Target, large ribosomal subunit protein uL22 from bacteria (possibly one domain of it): MKAIANNIRISDKKLNVIAKIVRGMEAKKALDILRFMPNKGGFLMHKVLASAVANAIHNDMQELAGLTIGSVSVTKGIVYKRGNPISRGRSHPILKRTSNVTLELRVK

Starting antibody Fv, VH and VL: VH: QVQLVQSGAEVRKPGASVKVSCKASGDTLKKSNISWVRQAPGQGLEWMGSIRAQKGATAYAQKFQGRVTITADESTSTAYMELSSLRSEDTAIYYCARLDISIDTFDSWGKGTLVTVSS VL: DIQMTQSPSTLSASIGDRVTITCRASEGIYYFLAWYQQKPGKAPKLLIYKASNLHSGAPSRFSGSGSGTDFTLTISSLQPDDFATYYCQQNLSLSPTFGGGTKLEIK

Computed backbone of the complex, before any changes:
Amino acid sequence: MKAIANNIRISDKKLNVIAKIVRGMEAKKALDILRFMPNKGGFLMHKVLASAVANAIHNDMQELAGLTIGSVSVTKGIVYKRGNPISRGRSHPILKRTSNVTLELRVK
Amino acid sequence: QVQLVQSGAEVRKPGASVKVSCKASGDTLKKSNISWVRQAPGQGLEWMGSIRAQKGATAYAQKFQGRVTITADESTSTAYMELSSLRSEDTAIYYCARLDISIDTFDSWGKGTLVTVSS
Amino acid sequence: DIQMTQSPSTLSASIGDRVTITCRASEGIYYFLAWYQQKPGKAPKLLIYKASNLHSGAPSRFSGSGSGTDFTLTISSLQPDDFATYYCQQNLSLSPTFGGGTKLEIK
Repeated sequence: MKAIANNIRISDKKLNVIAKIVRGMEAKKALDILRFMPNKGGFLMHKVLASAVANAIHNDMQELAGLTIGSVSVTKGIVYKRGNPISRGRSHPILKRTSNVTLELRVK
Repeated sequence: QVQLVQSGAEVRKPGASVKVSCKASGDTLKKSNISWVRQAPGQGLEWMGSIRAQKGATAYAQKFQGRVTITADESTSTAYMELSSLRSEDTAIYYCARLDISIDTFDSWGKGTLVTVSS
Repeated sequence: DIQMTQSPSTLSASIGDRVTITCRASEGIYYFLAWYQQKPGKAPKLLIYKASNLHSGAPSRFSGSGSGTDFTLTISSLQPDDFATYYCQQNLSLSPTFGGGTKLEIK
């Protein structure tokens, strides 16, 4: 009962803050809390959690009310390097960080 | 690319049973949820039940609990739905559908099997 | 069971119109909603999954929006091929349920 999202456009540091908040929480409560978070990390984690919930319900025939978040693993993903034009023929490097997240549910 | 091939139309009398098959071609039922949805003439769609083919786990709509049995044979990639104690209101087209885990919804549907219950 | 209420049950519109169909869940279902198109004598065809994602093979004039309890399917410019019945479906619970359908007729 898990979902994986690779190379999502958010830093691992920002996403780990969200992961710490929801780790061990009842899945329904976490869905509600993440739905109302006013930030990108909350939105992205909500989508990953929703996918894990769908897997648990439809692949393992579980009810939402009986699910808790067992683990949330956030690791560094690919870093995209991009030039930012600042003068004729020159650019500054821009790093666009990504993260990999694995969220696993368990039956309480 | 998964195609769901259903068995042919059936005619039954009230009180009988019917068993409809749904074969997945082009891919296996492995890690698949197969659901059965019916549609009476002129009516909407009604979910009947589901099976996770590899594990044999099932869920049934309350309305059909005790009358419907859903099974799967992973070796032949075939799911079955059996409905017992048939009534005239069970006359409907019976669809099988597969849940695609990547989008968490039913992306492939069989063409349907007409079951007619008449005396 | 989570009940899904569609409106309207029948909708008449002209080619080129922007068409909106609504679906309401009896309780919060987050984004666990799909939209299907069904033509007479055919199986349902998936249009939208997870409330707002366009399924491959669906025309780009279709879009979905909403979360929680209130959801909308929109056709930006109605085409002759869009004459069909549309169903919403929740899949949050073990017992997925469908809306009653919206029959779209050409005026």

The site was mostly helical, taking in the target's Lys28 to Arg35 and His46 to Asp60, followed by a loop from Met61 to Leu64. At the start, VL lay against the earlier helical residues and the loop, while VH gathered around Ala54 to Met61. Both chains hydrogen-bonded to His58.

Antibody residues are marked VH or VL and numbered sequentially along each chain; unmarked residues are the target's. All structures and outcomes here come from computation, and no affinity was measured. Each variant was built on the incumbent, the best design so far, and compared with it.

The first variant combined VH Ile101 to Val with VL Leu94 to Glu, and was predicted to bind far worse. No reliable pose emerged. VH Ile101, in CDR-H3, had rested against Asn55 and Asn59, and VL Leu94, in CDR-L3, against Ile57, Met61, Gln62 and Glu63. A carboxylate among greasy side chains and beside another glutamate was a plausible liability, though the pairing left the cause open.

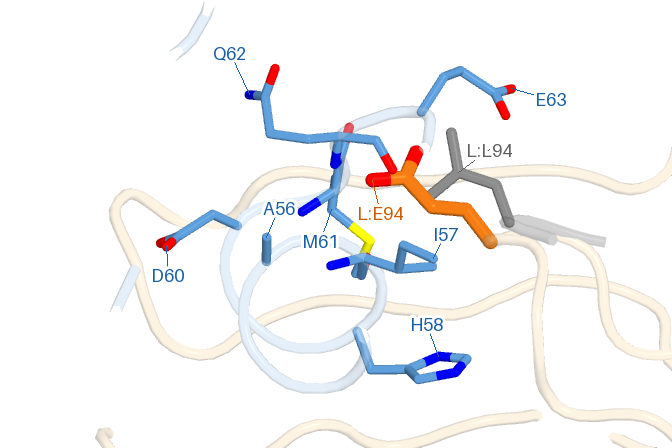
VL Leu94 to Glu laid onto the earlier pose near Ile57, Met61 and Glu63, with the old side chain gray, the new one orange and target residues blue. Each close-up shows one of several predicted models, with close polar atoms joined by dashes; the text goes by what most predictions agree on, which may be fewer bonds.

VH Ala57 to Leu together with VH Ile101 to Val ranked better and became the incumbent. In CDR-H2, the alanine had reached only Met61, whereas the longer leucine lay against Asp60 too. The valine kept Asn55 and traded Asn59 for Ala54. Elsewhere, VH Asp104 eased off Ala54, and VL Leu94 off Ile57 and Gln62. Neither substitution could claim the gain alone, but the valine was evidently tolerable, which pointed to the glutamate in the previous variant.

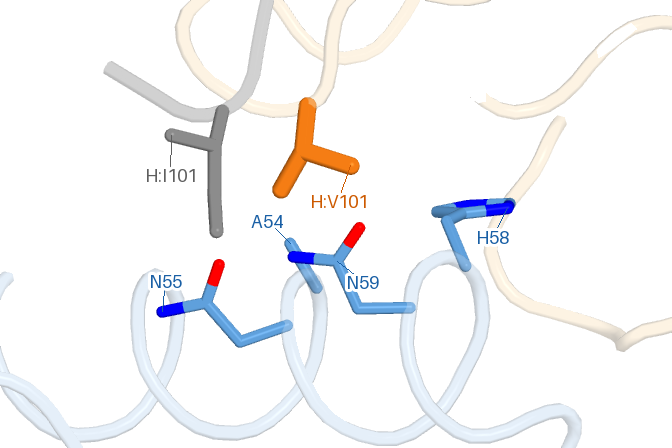
VH Ile101 to Val beside Ala54, Asn55, His58 and Asn59.

With VH Ser50 to Asn and VL Leu94 to Trp, predicted binding was much weaker. VH Ser50 had only grazed Met61, while VL Leu94 had nestled against Met61 and Glu63, its backbone hydrogen-bonded to the latter. The variant could not be placed with confidence. An indole may have been too bulky for this loop, although the asparagine could have contributed.

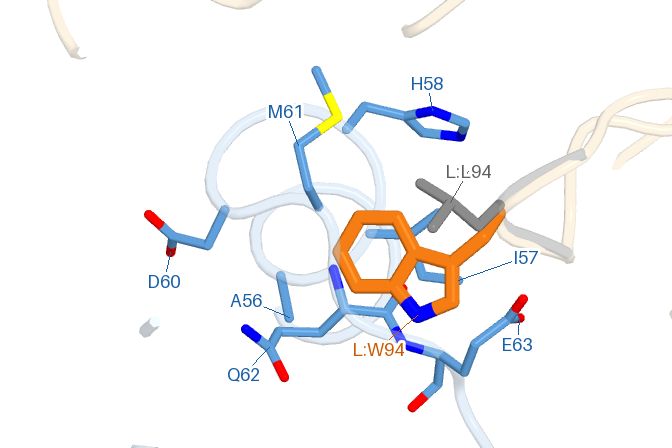
VL Leu94 to Trp laid onto the earlier pose near Ile57, Met61, Gln62 and Glu63.

VH Leu29 to Ile, on its own, was predicted to improve binding greatly and was carried forward. The contacts did not explain this. Neither side chain at this CDR-H1 position touched the target steadily, and the only difference was that VL Asn91 stopped packing against His58. The branched isoleucine may have acted indirectly, through the shape of its loop.

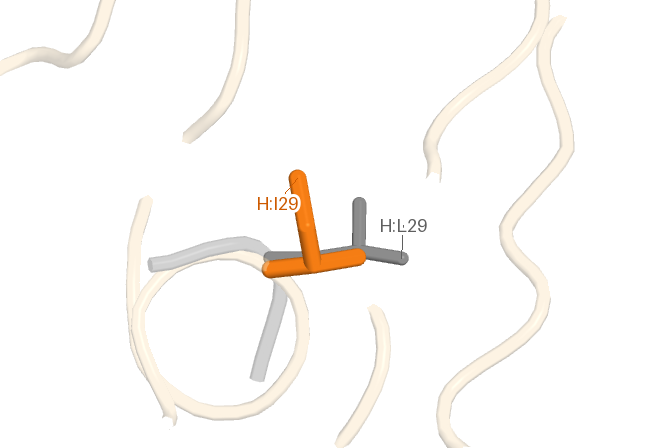
VH Leu29 to Ile, with no target residue close enough to be drawn.

A variant carrying VH Leu99 to Val, VL Tyr31 to Ser and VL Phe32 to Trp ranked far worse and had no dependable pose. VH Leu99 had leaned on His58. In CDR-L1, VL Tyr31 had covered His46 and Ala50, and VL Phe32 had covered Ala50, Val53 and Ala54. Alanines leave a shallow helical surface that suits aromatic rings, so removing one ring and enlarging the other may have spoiled the fit, as may the shorter reach toward His58.

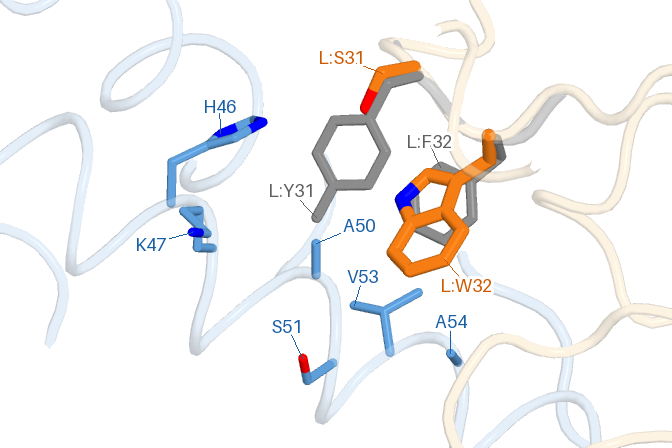
VL Phe32 to Trp and VL Tyr31 to Ser laid onto the earlier pose near His46, Ala50, Val53 and Ala54.

Pairing VH Ile51 to Pro with VL Tyr30 to Asp sharply reduced predicted binding, leaving the pose uncertain. VH Ile51 had hardly met Met61, but VL Tyr30 had spread across Leu31, Asp32 and Arg35 and hydrogen-bonded to Asp32. Aspartate would give up that broad surface and bring like charges together. Proline, which lacks a backbone NH, could also have distorted CDR-H2.

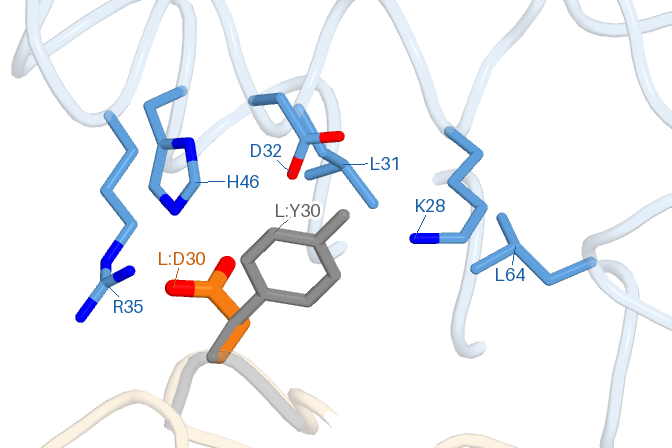
VL Tyr30 to Asp laid onto the earlier pose near Lys28, Leu31, Asp32 and Arg35.

VH Arg52 to Lys left predicted binding essentially unchanged, so the arginine stayed. Lysine preserved the hydrogen bond and packing with Asn59 but lost Met61, and VL Tyr31 slipped off Ala50. Either long, positive hydrogen-bond donor seemed able to serve Asn59.

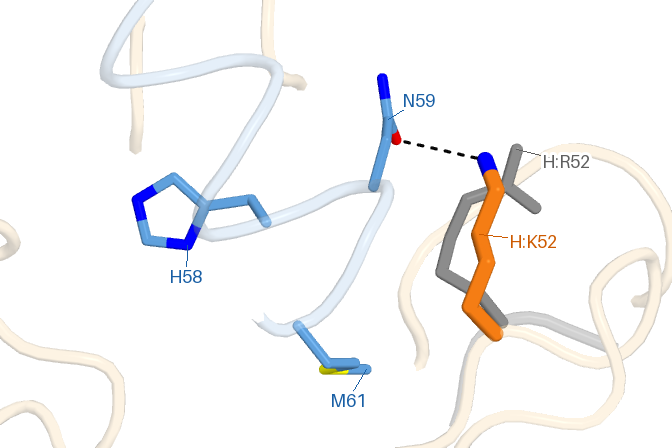
VH Arg52 to Lys beside His58, Asn59 and Met61.

Making VH Leu99 to Glu, VL Asn91 to Gly and VL Leu94 to Val together was predicted to impair binding severely. Locally, little looked amiss. The glutamate still lay against His58 and added a hydrogen bond, the glycine kept the backbone bond to His58, and the valine held Met61 and Glu63 while adding Gln62. VH Asp104 also settled against His58. However, VH Arg52 lost its packing on Asn59 and Met61, and VH Val101 left Asn55. Those losses, or the cost of partly burying a charge, may have outweighed the new bond.

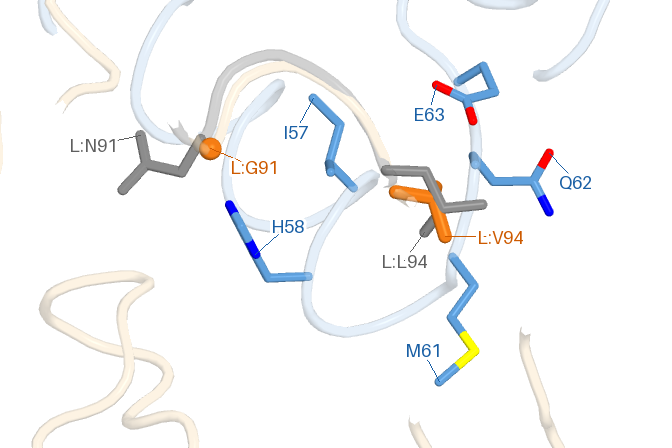
VL Leu94 to Val and VL Asn91 to Gly near Ile57, His58, Met61, Gln62 and Glu63.

The variant with VH Leu57 to Tyr and VH Val101 to Trp was predicted to bind much worse. The leucine had fitted against Asp60 and Met61, and the valine against Ala54 and Asn55. With both aromatics in place, no trustworthy pose was found. Crowding by one or both rings was a reasonable guess.

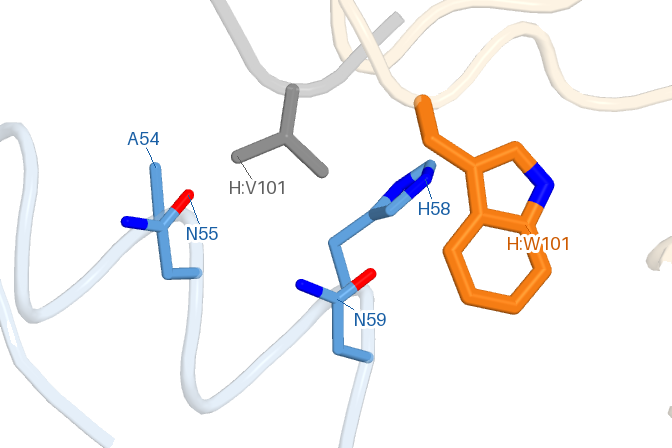
VH Val101 to Trp near Ala54, Asn55, His58 and Asn59.

Predicted binding was far weaker after the single substitution VH Lys55 to Arg. The lysine, in CDR-H2, had formed a salt bridge with Asp60, and the arginine variant gave no convincing pose. Since the charge was conserved, the contacts offered no clear explanation. The wider, flat guanidinium group may not have suited the local geometry.

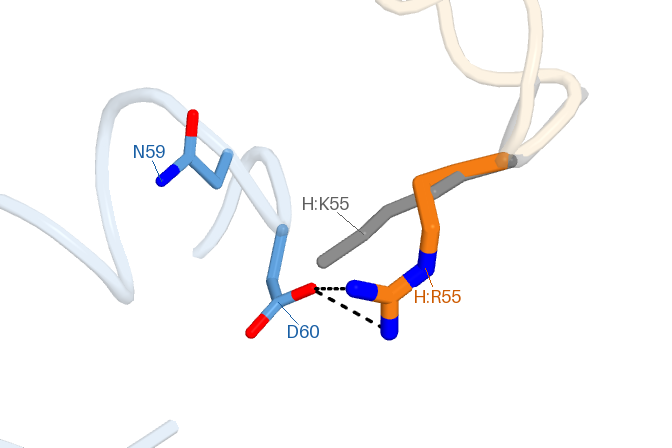
VH Lys55 to Arg beside Asn59 and Asp60.

VH Asn33 to Pro, VL Asn91 to Ser and VL Ser95 to Arg together ranked about level with the incumbent and were not adopted. Proline gave up the asparagine's hydrogen bond to the His58 backbone and only brushed His58 and Asn59. VL Ser91 retained its own backbone bond to His58, and VL Arg95 made a salt bridge with Glu63 where serine had made no lasting contact. Meanwhile, VH Arg52 left Met61, VL Phe32 left Val53, and VL Leu94 lost its backbone bond to Glu63. Gains and losses may have cancelled.

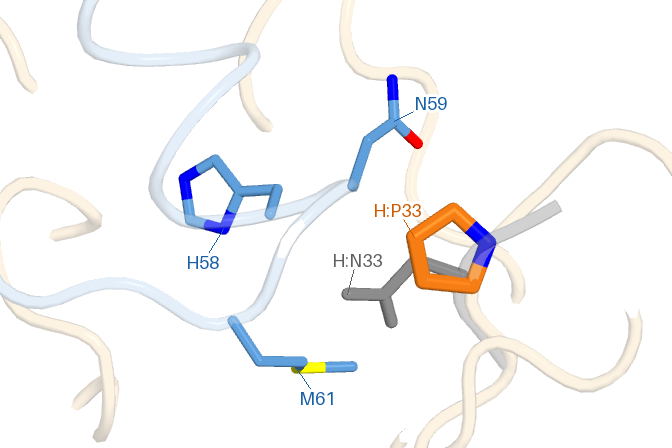
VH Asn33 to Pro beside His58, Asn59 and Met61.

Combining VH Ser50 to Lys, VH Ile51 to Met and VH Val101 to Ile made no real difference to predicted binding. The lysine reached far enough to hydrogen-bond to His58 and lie against Met61, while the methionine remained as peripheral as its predecessor. The isoleucine added His58 to Ala54 and Asn55, and VL Asn91 packed against His58 again. Against this, VH Arg52, VL Phe32 and VL Leu94 lost the same contacts as in the previous variant. The incumbent stood.

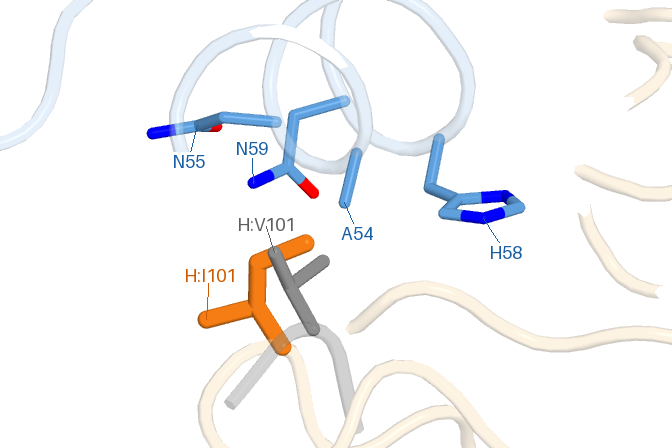
VH Val101 to Ile beside Ala54, Asn55, His58 and Asn59.

With VH Leu99 to Phe, VL Asn91 to Ser and VL Ser95 to Arg, predicted binding was improved, and all three were kept. Phenylalanine took over the contact with His58, offering a flat ring to the imidazole. The serine maintained the backbone bond to His58, and the arginine again paired with Glu63. VL Leu94 regained Ile57 but lost its backbone bond to Glu63, and VL Phe32 lost Val53. The same VL substitutions had brought no net gain alongside VH Pro33, so the phenylalanine, the retained VH Asn33 or both could have made the difference.

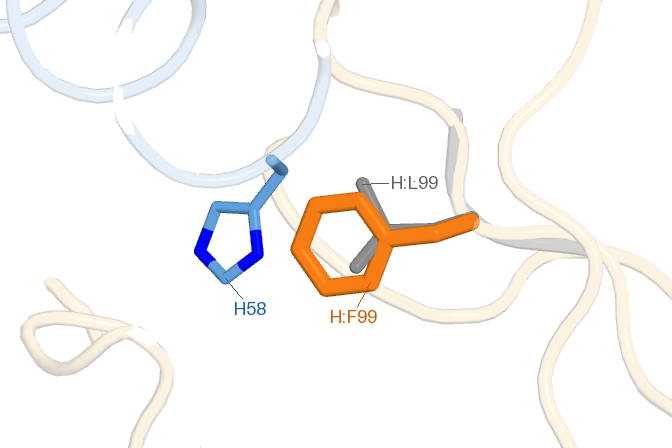
VH Leu99 to Phe beside His58.

VH Asp104 to Leu ranked about the same and was set aside. The aspartate, in CDR-H3, had only skimmed Ala54 and His58, while leucine made proper contact with Ala54. That small hydrophobic patch apparently added little.

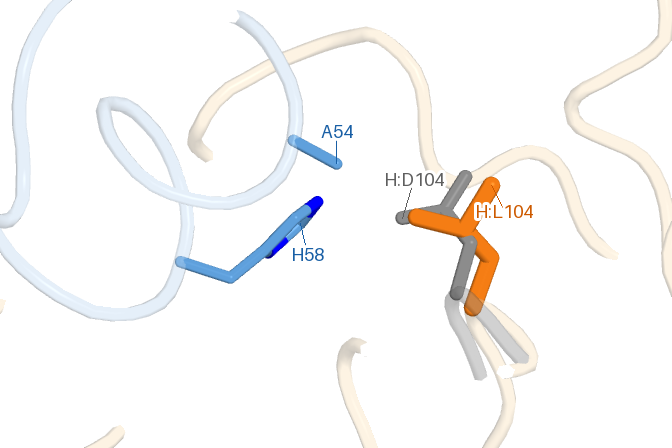
VH Asp104 to Leu beside Ala54 and His58.

When VH Arg52 to Lys accompanied VH Asp104 to Leu, predicted binding was again unchanged, and neither was kept. Arginine had bonded to the Asn59 backbone and lain against Asn59 and Met61; lysine offered only a hydrogen bond to Asn59. The leucine met Ala54 as before. Each had been neutral alone, and together they revealed no hidden benefit.

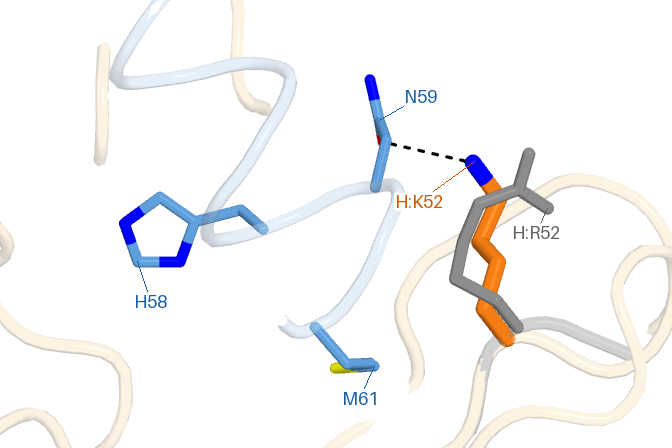
VH Arg52 to Lys near His58, Asn59 and Met61.

Shortening VL Leu92 to Ala was predicted to impair binding. The leucine, in CDR-L3, had packed against Leu64, whereas alanine scarcely reached Leu64 or Ile57. As this was the only substitution, the lost hydrophobic contact was the likely cause.

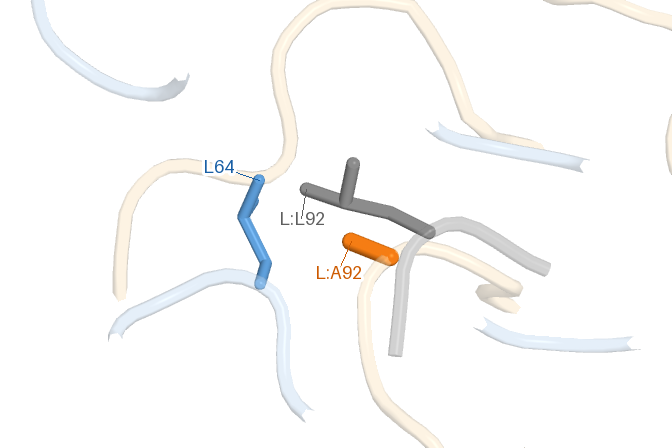
VL Leu92 to Ala beside Leu64.

The best design overall carried VH Leu29 to Ile, Ala57 to Leu, Leu99 to Phe and Ile101 to Val, with VL Asn91 to Ser and Ser95 to Arg. It ranked far better than the start, and its interface was modelled with confidence.

Final sequences: VH: QVQLVQSGAEVRKPGASVKVSCKASGDTIKKSNISWVRQAPGQGLEWMGSIRAQKGLTAYAQKFQGRVTITADESTSTAYMELSSLRSEDTAIYYCARFDVSIDTFDSWGKGTLVTVSS VL: DIQMTQSPSTLSASIGDRVTITCRASEGIYYFLAWYQQKPGKAPKLLIYKASNLHSGAPSRFSGSGSGTDFTLTISSLQPDDFATYYCQQSLSLRPTFGGGTKLEIK

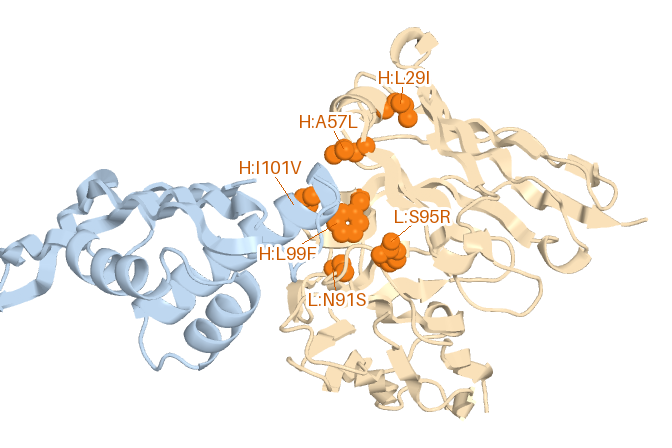
The whole final complex, with the target pale blue, the antibody pale orange and side chains that differ from the start shown as orange spheres.

Around His58, the predictions favored hydrogen bonds from VH Asn33 and the VL Ser91 backbone, with a sizeable hydrophobic side chain such as VH Phe99 alongside. Nearby, they favored valine or isoleucine at VH 101 against Ala54 and Asn55, arginine or lysine at VH 52 for Asn59, and lysine specifically at VH 55 for Asp60. The target's loop was best served by leucines at VH 57, VL 92 and VL 94, with VL Arg95 facing Glu63. The aromatics of CDR-L1 covered the remaining helical surface, VL Tyr30 spanning Lys28 to Arg35 and VL Tyr31 and Phe32 resting on Ala50, while framework VL Ser67 bonded to Arg35. Away from the interface, isoleucine was favored at VH 29.

The clearest things to avoid were arginine at VH 55 and trimming VL Leu92 to alanine. Acidic replacements for packing residues, and larger aromatics at VH 57, VH 101, VL 32 or VL 94, appeared only in combinations that ranked far worse, so they deserve caution even though none was tested alone.